# Fitting a minibinder to Tachylectin

A tryptophan ends the target chain, and its broad indole ring offers a surface around which a binder can gather. The target is Tachylectin from Streptacidiphilus jiangxiensis, or possibly one domain of it, and the binder is a 63-residue miniprotein. Every structure and binding outcome described here comes from computational prediction, not from measurement.

Target sequence: MTQVTSTFDGTGDIFAVDGSGNLFRYHAPNYYGSQRTQIGTSWNTMSQIVGVGNTTGSGSDDIIAVDASTGILYRYTGPNYYGSQKVQIGTSWNTMTNLAAIPGNGTTDLLATNISTQNLYRYTGPNYSGSTATQVGNGW

Starting design: SSSVNMTKKDFKKAAADLKKKFPGVKFMRSPGGGSNLTSEEMRAILRQMQNQALAVELEKKEN

Modelled complex:
Amino acid sequence: MTQVTSTFDGTGDIFAVDGSGNLFRYHAPNYYGSQRTQIGTSWNTMSQIVGVGNTTGSGSDDIIAVDASTGILYRYTGPNYYGSQKVQIGTSWNTMTNLAAIPGNGTTDLLATNISTQNLYRYTGPNYSGSTATQVGNGW
Amino acid sequence: SSSVNMTKKDFKKAAADLKKKFPGVKFMRSPGGGSNLTSEEMRAILRQMQNQALAVELEKKEN
């Protein structure tokens, strides 16, 4: 797999993208390939994906993703994660790496490293606006 | 939702153990000594490292 992220919904499940851009959900604790579900294609266009659980109140898990070519951060809502359901929530996210979900106060927050400075920031969900960013580390 | 606080020492040990177990994996940068991360922040980074290892393991299983 080229990317793996936790679903962040308490199940221990993961989202995974293969070298062909196929998006799968694997089930904890063993992640057997025979039990995976393919939930998308063309996800190789995303430089990073992060499971953030249900951030929209929809009852389904969400995925945030950075489009590699544009730097746009999208939110995809489950259960099918169709491109027609995506919402642009940010720009210039191609300047960031090592995105990771973290529990917030009533939301899912995001850790991200600025590539140029190596500073680690925490963003408040569900939209991760730059105005919410707090530097929490350096040398990451 | 574990409430057990992870110390910086615990985090460094867990990260080192992952690197030892998965020597072929190119993990994200090592945690800097100058950061005062919370326990939750350290757990989030460790989980990301675990998922990097899992990506390699799933590639082997899927061949």

That tryptophan, Trp140, is surrounded by the binder's Phe11, a long loop and Ile45 of helix 2. Helix 2 then crosses the target's strands to reach its N-terminus. Each design below mutates the template, meaning the best binder so far, and is compared with it.

## Helix 2 across the target's strands

The first design combines Pro31→Asp and Leu54→Val. The loop proline rests on target Trp140, and the helix leucine on target Ile14 and Tyr31. Predicted affinity is essentially unchanged, so the template stays. Asp31 finds no lasting partner, while Val54 shifts to target Val4. The original contacts appear dispensable, unless the two mutations offset each other.

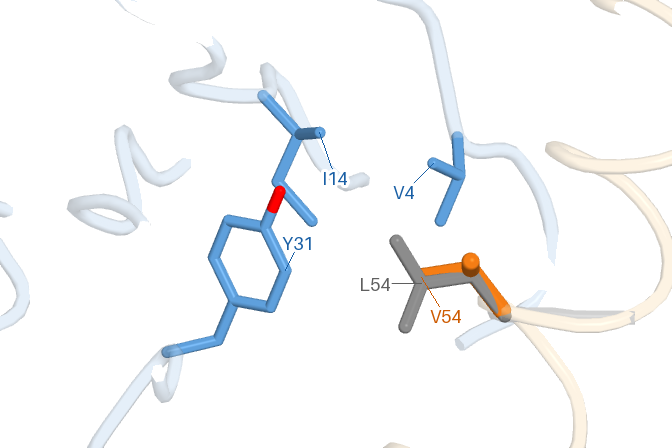
Leu54→Val beside target Val4, Ile14 and Tyr31, with the old side chain gray, the new one orange and target residues blue. These views use one predicted model apiece and draw its polar contacts as dashes; a bond that most other predictions lack is treated as absent in the text.

Next come Ser35→Glu, Glu40→Pro, Gln48→Glu and Asn51→Ala. Ser35 hydrogen-bonds to target Asn138 and Trp140, Glu40 touches target Ile102, Gln48 bonds to the target backbone at Asn98 and Leu99, and Asn51 to target Ser6. Predicted affinity is much lower, and the binder cannot be placed reliably. Lost hydrogen-bond donors and a proline in the helix are both plausible causes.

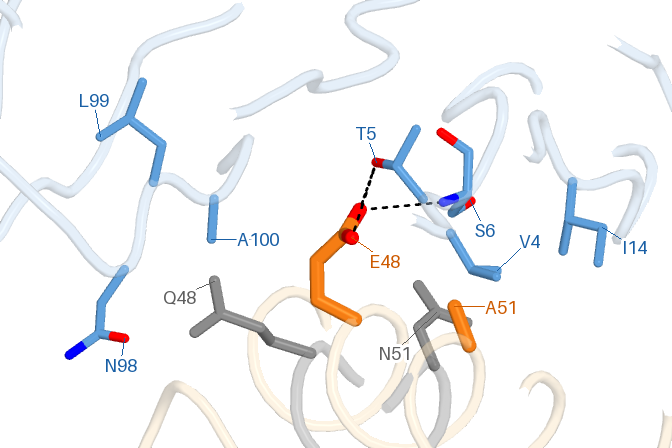
Gln48→Glu and Asn51→Ala near target Val4, Ser6, Asn98 and Leu99.

Gly33→Glu changes a loop residue with no stable contact, while Glu40→Asp shortens the side chain lying on target Ile102. The pair is predicted to strengthen binding and enters the template. Asp40 now meets target Pro103, Glu33 stays free, and binder Glu41 loses its contact with target Ile102. These small shifts do not explain the gain.

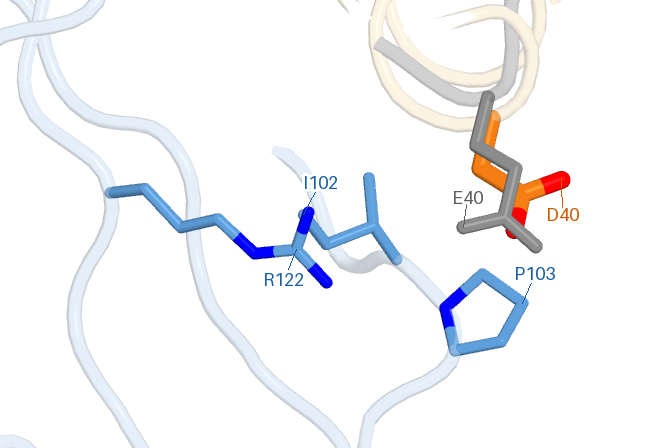
Glu40→Asp with target Ile102, Pro103 and Arg122.

Glu41→Pro and Ala55→Leu both alter helix 2. Glu41 lies against target Leu111 and Val136 and forms a salt bridge with target Arg122. Ala55 sits on target Met1 and Val4, sharing a backbone hydrogen bond with the former. The design is predicted to weaken binding greatly, and no dependable complex emerges. Proline cannot keep the salt bridge, and leucine may crowd the target's N-terminus.

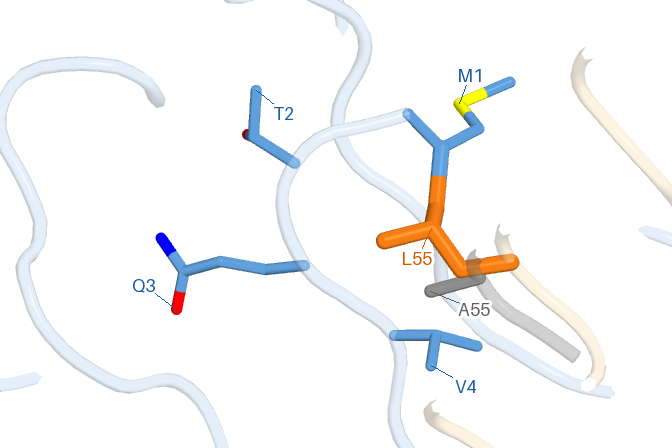
Ala55→Leu against target Met1, Thr2, Gln3 and Val4.

Another design brings together Ser30→Lys, Leu37→Phe, Leu58→Phe and Lys61→Arg. Leu37 contacts target Val136 and Trp140, and Leu58 target Met1 and Tyr26. Ser30 only grazes target Gly139 and Trp140, as Lys61 does target Asn30. Predicted affinity is far lower, with the binding mode uncertain. The rigid rings may fit poorly where leucines sat, though no mutation is tested alone.

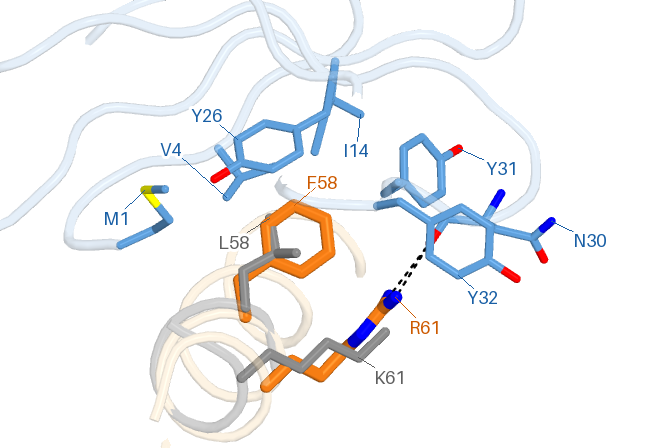
Leu58→Phe and Lys61→Arg near target Met1, Tyr26, Asn30 and Tyr31.

Asp40→Glu restores the longer acid where aspartate touches target Pro103, and Ala55→Lys replaces the methyl group on target Met1 and Val4. Together they are predicted to weaken binding sharply. Glu40 reaches target Ile102 as well as Pro103, and Lys55 spreads along target Met1 to Val4. However, binder Arg29 and Asn51 lose their hydrogen bonds to target Gln118 and Ser6, respectively. Lysine may displace the binder, and the reversion may also contribute.

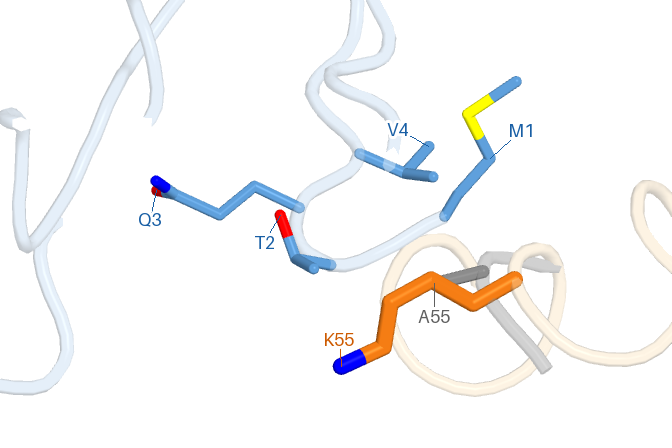
Ala55→Lys alongside target Met1 through Val4.

## The loop beside the target's Trp140

Phe11→Tyr and Leu37→Tyr change two neighbors of target Trp140, one in helix 1 and one in the loop, where Leu37 also touches target Val136. Predicted affinity is much lower, and the model settles on no trustworthy arrangement. Burying a hydroxyl without a partner is costly, which may matter here, as may the added bulk at position 37.

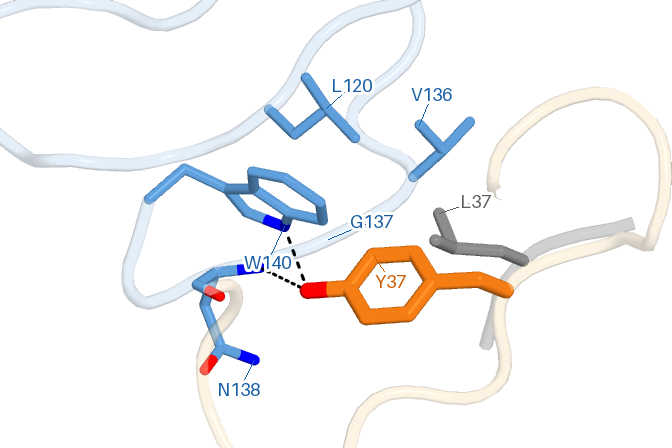
Leu37→Tyr among target Leu120, Val136, Asn138 and Trp140.

The next design carries Ser35→Tyr, Asn36→Met, Gln48→Ile and Asn51→Val. Asn36 merely brushes target Val136, but the others hydrogen-bond to the target: Ser35 at Asn138 and Trp140, Gln48 at Asn98 and Leu99, and Asn51 at Ser6. These mutations are predicted to weaken binding severely, leaving the binder's position unresolved. Tyrosine may be too large for the serine's place, and β-branched isoleucine and valine are less suited to a helix.

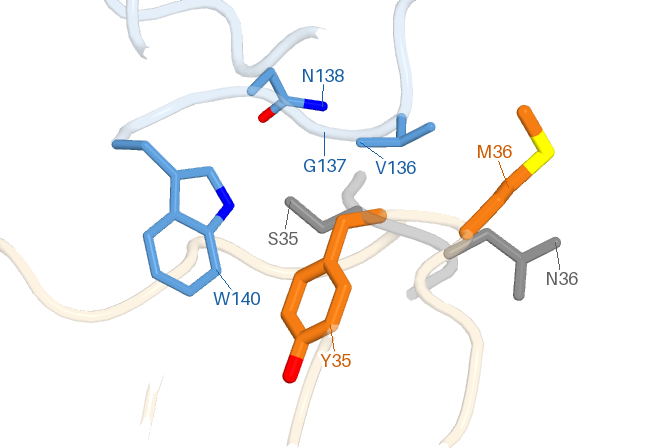
Ser35→Tyr and Asn36→Met beside target Val136, Gly137, Asn138 and Trp140.

Gly32→Asp is paired with Asn51→His. The glycine shares a backbone hydrogen bond with target Asn138, while the asparagine touches target Val4 and bonds to target Ser6. Predicted affinity stays about level, and the template is retained. Asp32 loses the loop contact, and His51 lies across target Val4, Thr5 and Ser6. Packing can apparently stand in for the hydrogen bond at position 51.

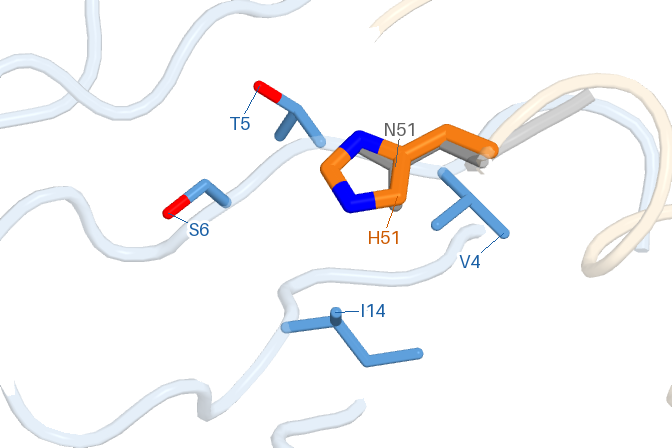
Asn51→His with target Val4, Thr5, Ser6 and Ile14.

## The polar side chains of helix 2

Glu41→Asp shortens the partner of target Arg122, and Glu59→Ile replaces a side chain bonded to the backbone of target Met1. The result is far lower predicted affinity, with no reliable picture of the complex. Aspartate may fall short of the arginine, and the isoleucine side chain cannot accept a hydrogen bond.

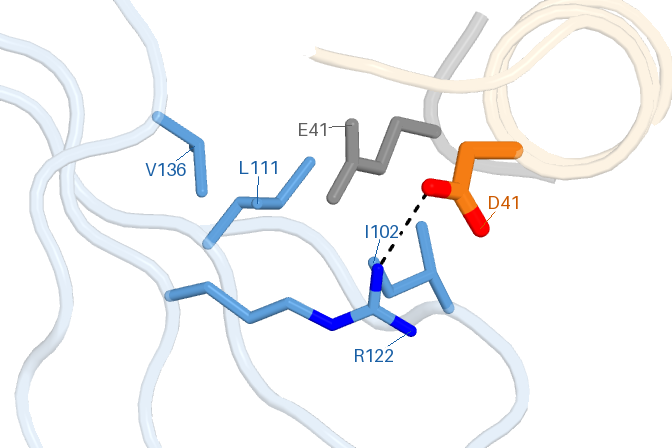
Glu41→Asp near target Ile102, Leu111, Arg122 and Val136.

Ala55→Gln and Glu59→Asp both change residues that hydrogen-bond to target Met1. Predicted affinity is lower. Asp59 keeps its bond, and Gln55 packs more widely and bonds to the backbone of target Thr2, yet binder Arg29 again loses its bond to target Gln118. As with lysine, a larger residue at position 55 may gain local contacts at the expense of the fit elsewhere.

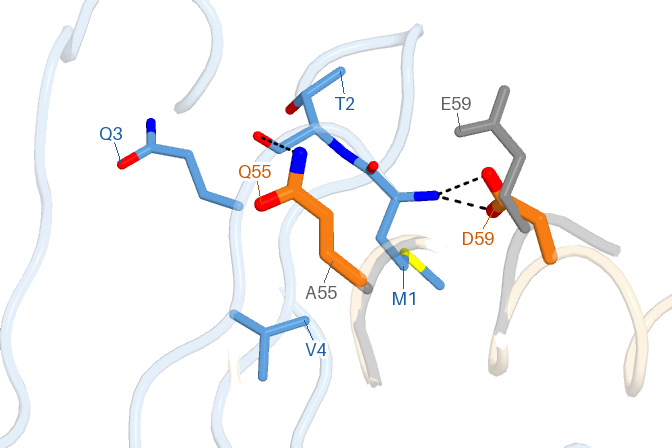
Ala55→Gln and Glu59→Asp at target Met1, Thr2, Gln3 and Val4.

Arg43→His and Gln48→Lys follow. Arg43 has no persistent contact, whereas Gln48 rests on target Asn98 and Ala100 and bonds to the target backbone at Asn98 and Leu99. Predicted affinity is higher, and this design becomes the template. Lys48 keeps the Leu99 bond and lies along target Asn98 to Ala100, while binder Asp40 and Glu41 both pick up target Ile102. Lysine suits this site in principle, with a slender chain for packing and an amine for a backbone carbonyl. His43 remains off the target, though an indirect contribution is possible.

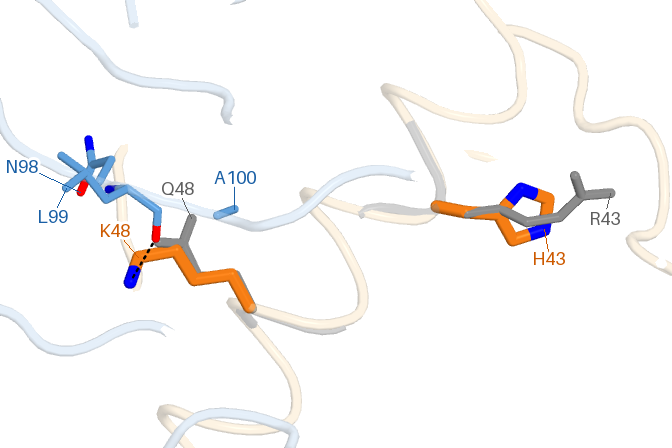
Gln48→Lys and Arg43→His with target Asn98, Leu99 and Ala100.

This template receives Pro31→Ile, Glu41→Ala, Ala44→Leu and Glu59→Lys. The original residues contact target Trp140, Arg122, Ile102 and Met1, respectively. The combination is predicted to weaken binding greatly, and its docking is uncertain. Losing the salt bridge is a likely cause, perhaps compounded by crowding at position 44 and charge reversal at 59.

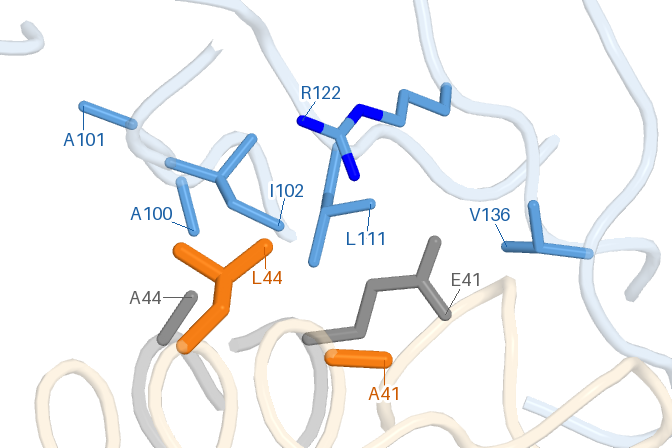
Ala44→Leu and Glu41→Ala, laid onto the template's pose, near target Ala100, Ile102, Leu111 and Arg122.

Glu41→Ser replaces the acid that spans target Ile102, Leu111 and Val136 to reach Arg122, while Lys48→Arg replaces the lysine along target Asn98 to Ala100. Predicted affinity is much lower. Arg48 preserves the bond to target Leu99, though it packs less. Ser41 scarcely reaches the surface, and binder Leu37 leaves target Val136. The contacts point mainly to the missing glutamate, without clearing the arginine.

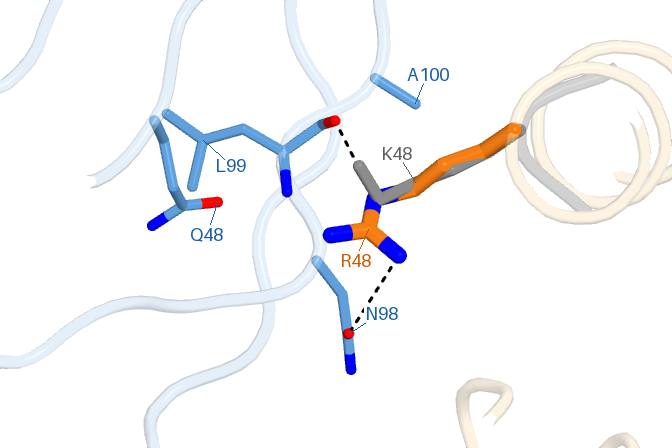
Binder Lys48→Arg with target Asn98, Leu99, Ala100 and the target's own Gln48.

## The two ends of the interface

Leu58→Asn and Lys61→Ala lie toward the end of helix 2, where the leucine covers target Met1 and Tyr26 and the lysine skims target Asn30. They are predicted to weaken binding substantially, and no well-defined complex results. Since the lysine makes so little contact, the loss of hydrophobic packing at position 58 is the likelier reason.

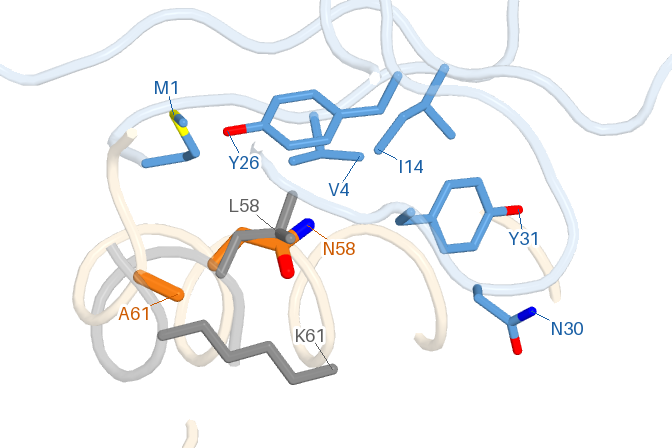
Leu58→Asn and Lys61→Ala, superimposed on the template's pose, near target Met1, Tyr26 and Asn30.

Ser35→Ala removes the hydroxyl from a residue bonded to target Asn138 and Trp140. Its companion, Glu62→Gln, neutralizes an acid that bonds to target Tyr26 and pairs with target Arg36. This design has lower predicted affinity. Gln62 keeps the tyrosine bond but not the salt bridge, Ala35 hardly meets the tryptophan, and binder Phe11 slips off it. Polar losses at either end could be responsible.

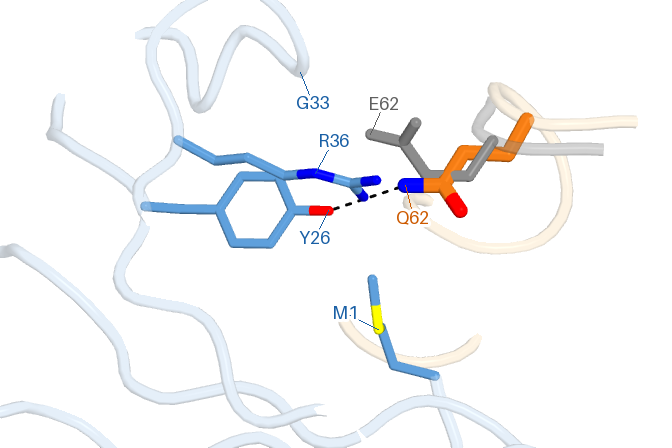
Glu62→Gln beside target Met1, Tyr26, Gly33 and Arg36.

Arg29→Lys and Gly34→Pro in the loop join Asn51→Leu and Lys61→Arg in the helix. Arg29 contacts target Gln118 and Trp140, and Asn51 target Val4 and Ser6. Gly34 and Lys61 lightly touch target Asn138 and Asn30, respectively. The set is predicted to strengthen binding and is carried forward.

Lys29 keeps the arginine's contacts. Pro34 and binder Ser30 settle against target Trp140, although binder Ser35 loses its bond to that residue and Asp40 leaves target Ile102. Leu51 trades a hydrogen bond for packing along target Val4 to Ser6, and Arg61 bonds to the backbone of target Asn30. Broader packing and a stiffer loop could explain the gain, but the credit cannot be divided.

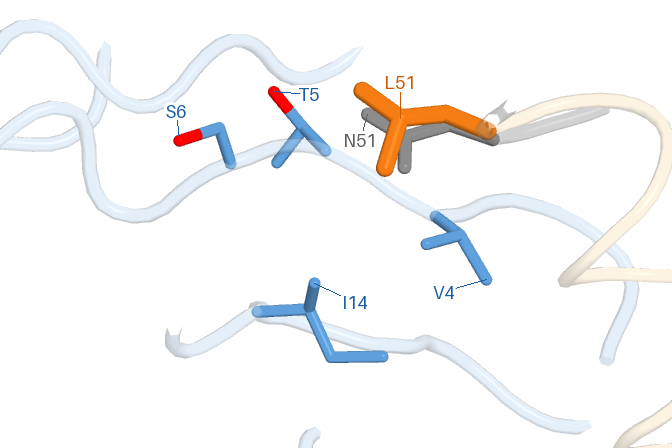
Asn51→Leu against target Val4, Thr5, Ser6 and Ile14.

Asn36→Gly removes a side chain at the edge of target Val136, and Glu59→Arg reverses the charge of a residue bonded to target Met1. Predicted affinity is lower, so neither is kept. Arg59 still bonds to that methionine, but packing is lost between binder Ala55 and target Met1, binder Ser30 and target Trp140, and binder Pro31 and target Gly139. Glycine may loosen the loop, or a positive charge may sit poorly near the target's N-terminus.

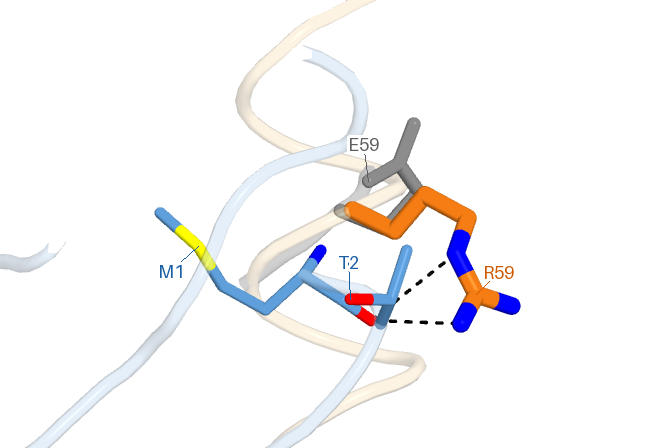
Glu59→Arg next to target Met1 and Thr2.

## The whole interface

The best design carries Arg29→Lys, Gly33→Glu, Gly34→Pro, Glu40→Asp, Arg43→His, Gln48→Lys, Asn51→Leu and Lys61→Arg. Its predicted affinity is far higher than that of the starting design, and its interface is modelled with confidence.

Final design: SSSVNMTKKDFKKAAADLKKKFPGVKFMKSPGEPSNLTSDEMHAILRKMQLQALAVELEKREN

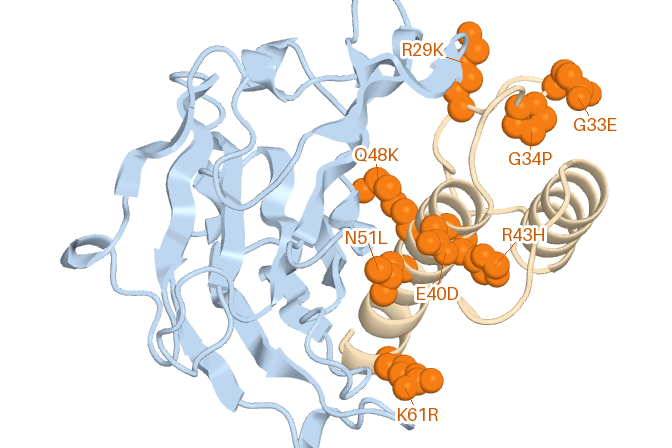
The whole final complex, with the target pale blue, the binder pale orange and side chains that differ from the start as orange spheres.

The predictions favor a binder that encloses target Trp140 and lays a helix across the strands to target Met1. Because mutations always come in groups, each positional preference is an inference. Around the tryptophan, the favored binder supplies Phe11, Met28, Lys29, Leu37 and Ile45, with prolines at 31 and 34 and serines at 30 and 35. Designs that replace Ser35 or put an aromatic ring at 37 have lower predicted affinity.

Along the binder's helix, the predictions favor a full-length glutamate at 41 for target Arg122, lysine at 48 for the backbone of target Leu99, and leucine at 51 for the strand around target Val4. Near the target's N-terminus, they favor a small alanine at 55, leucine at 58, arginine at 61, and glutamates at 59 and 62 for target Met1 and Arg36. The changes to avoid are shortening or removing the acid at 41, enlarging Ala55, making position 58 polar or aromatic, and giving up the glutamates at the helix end.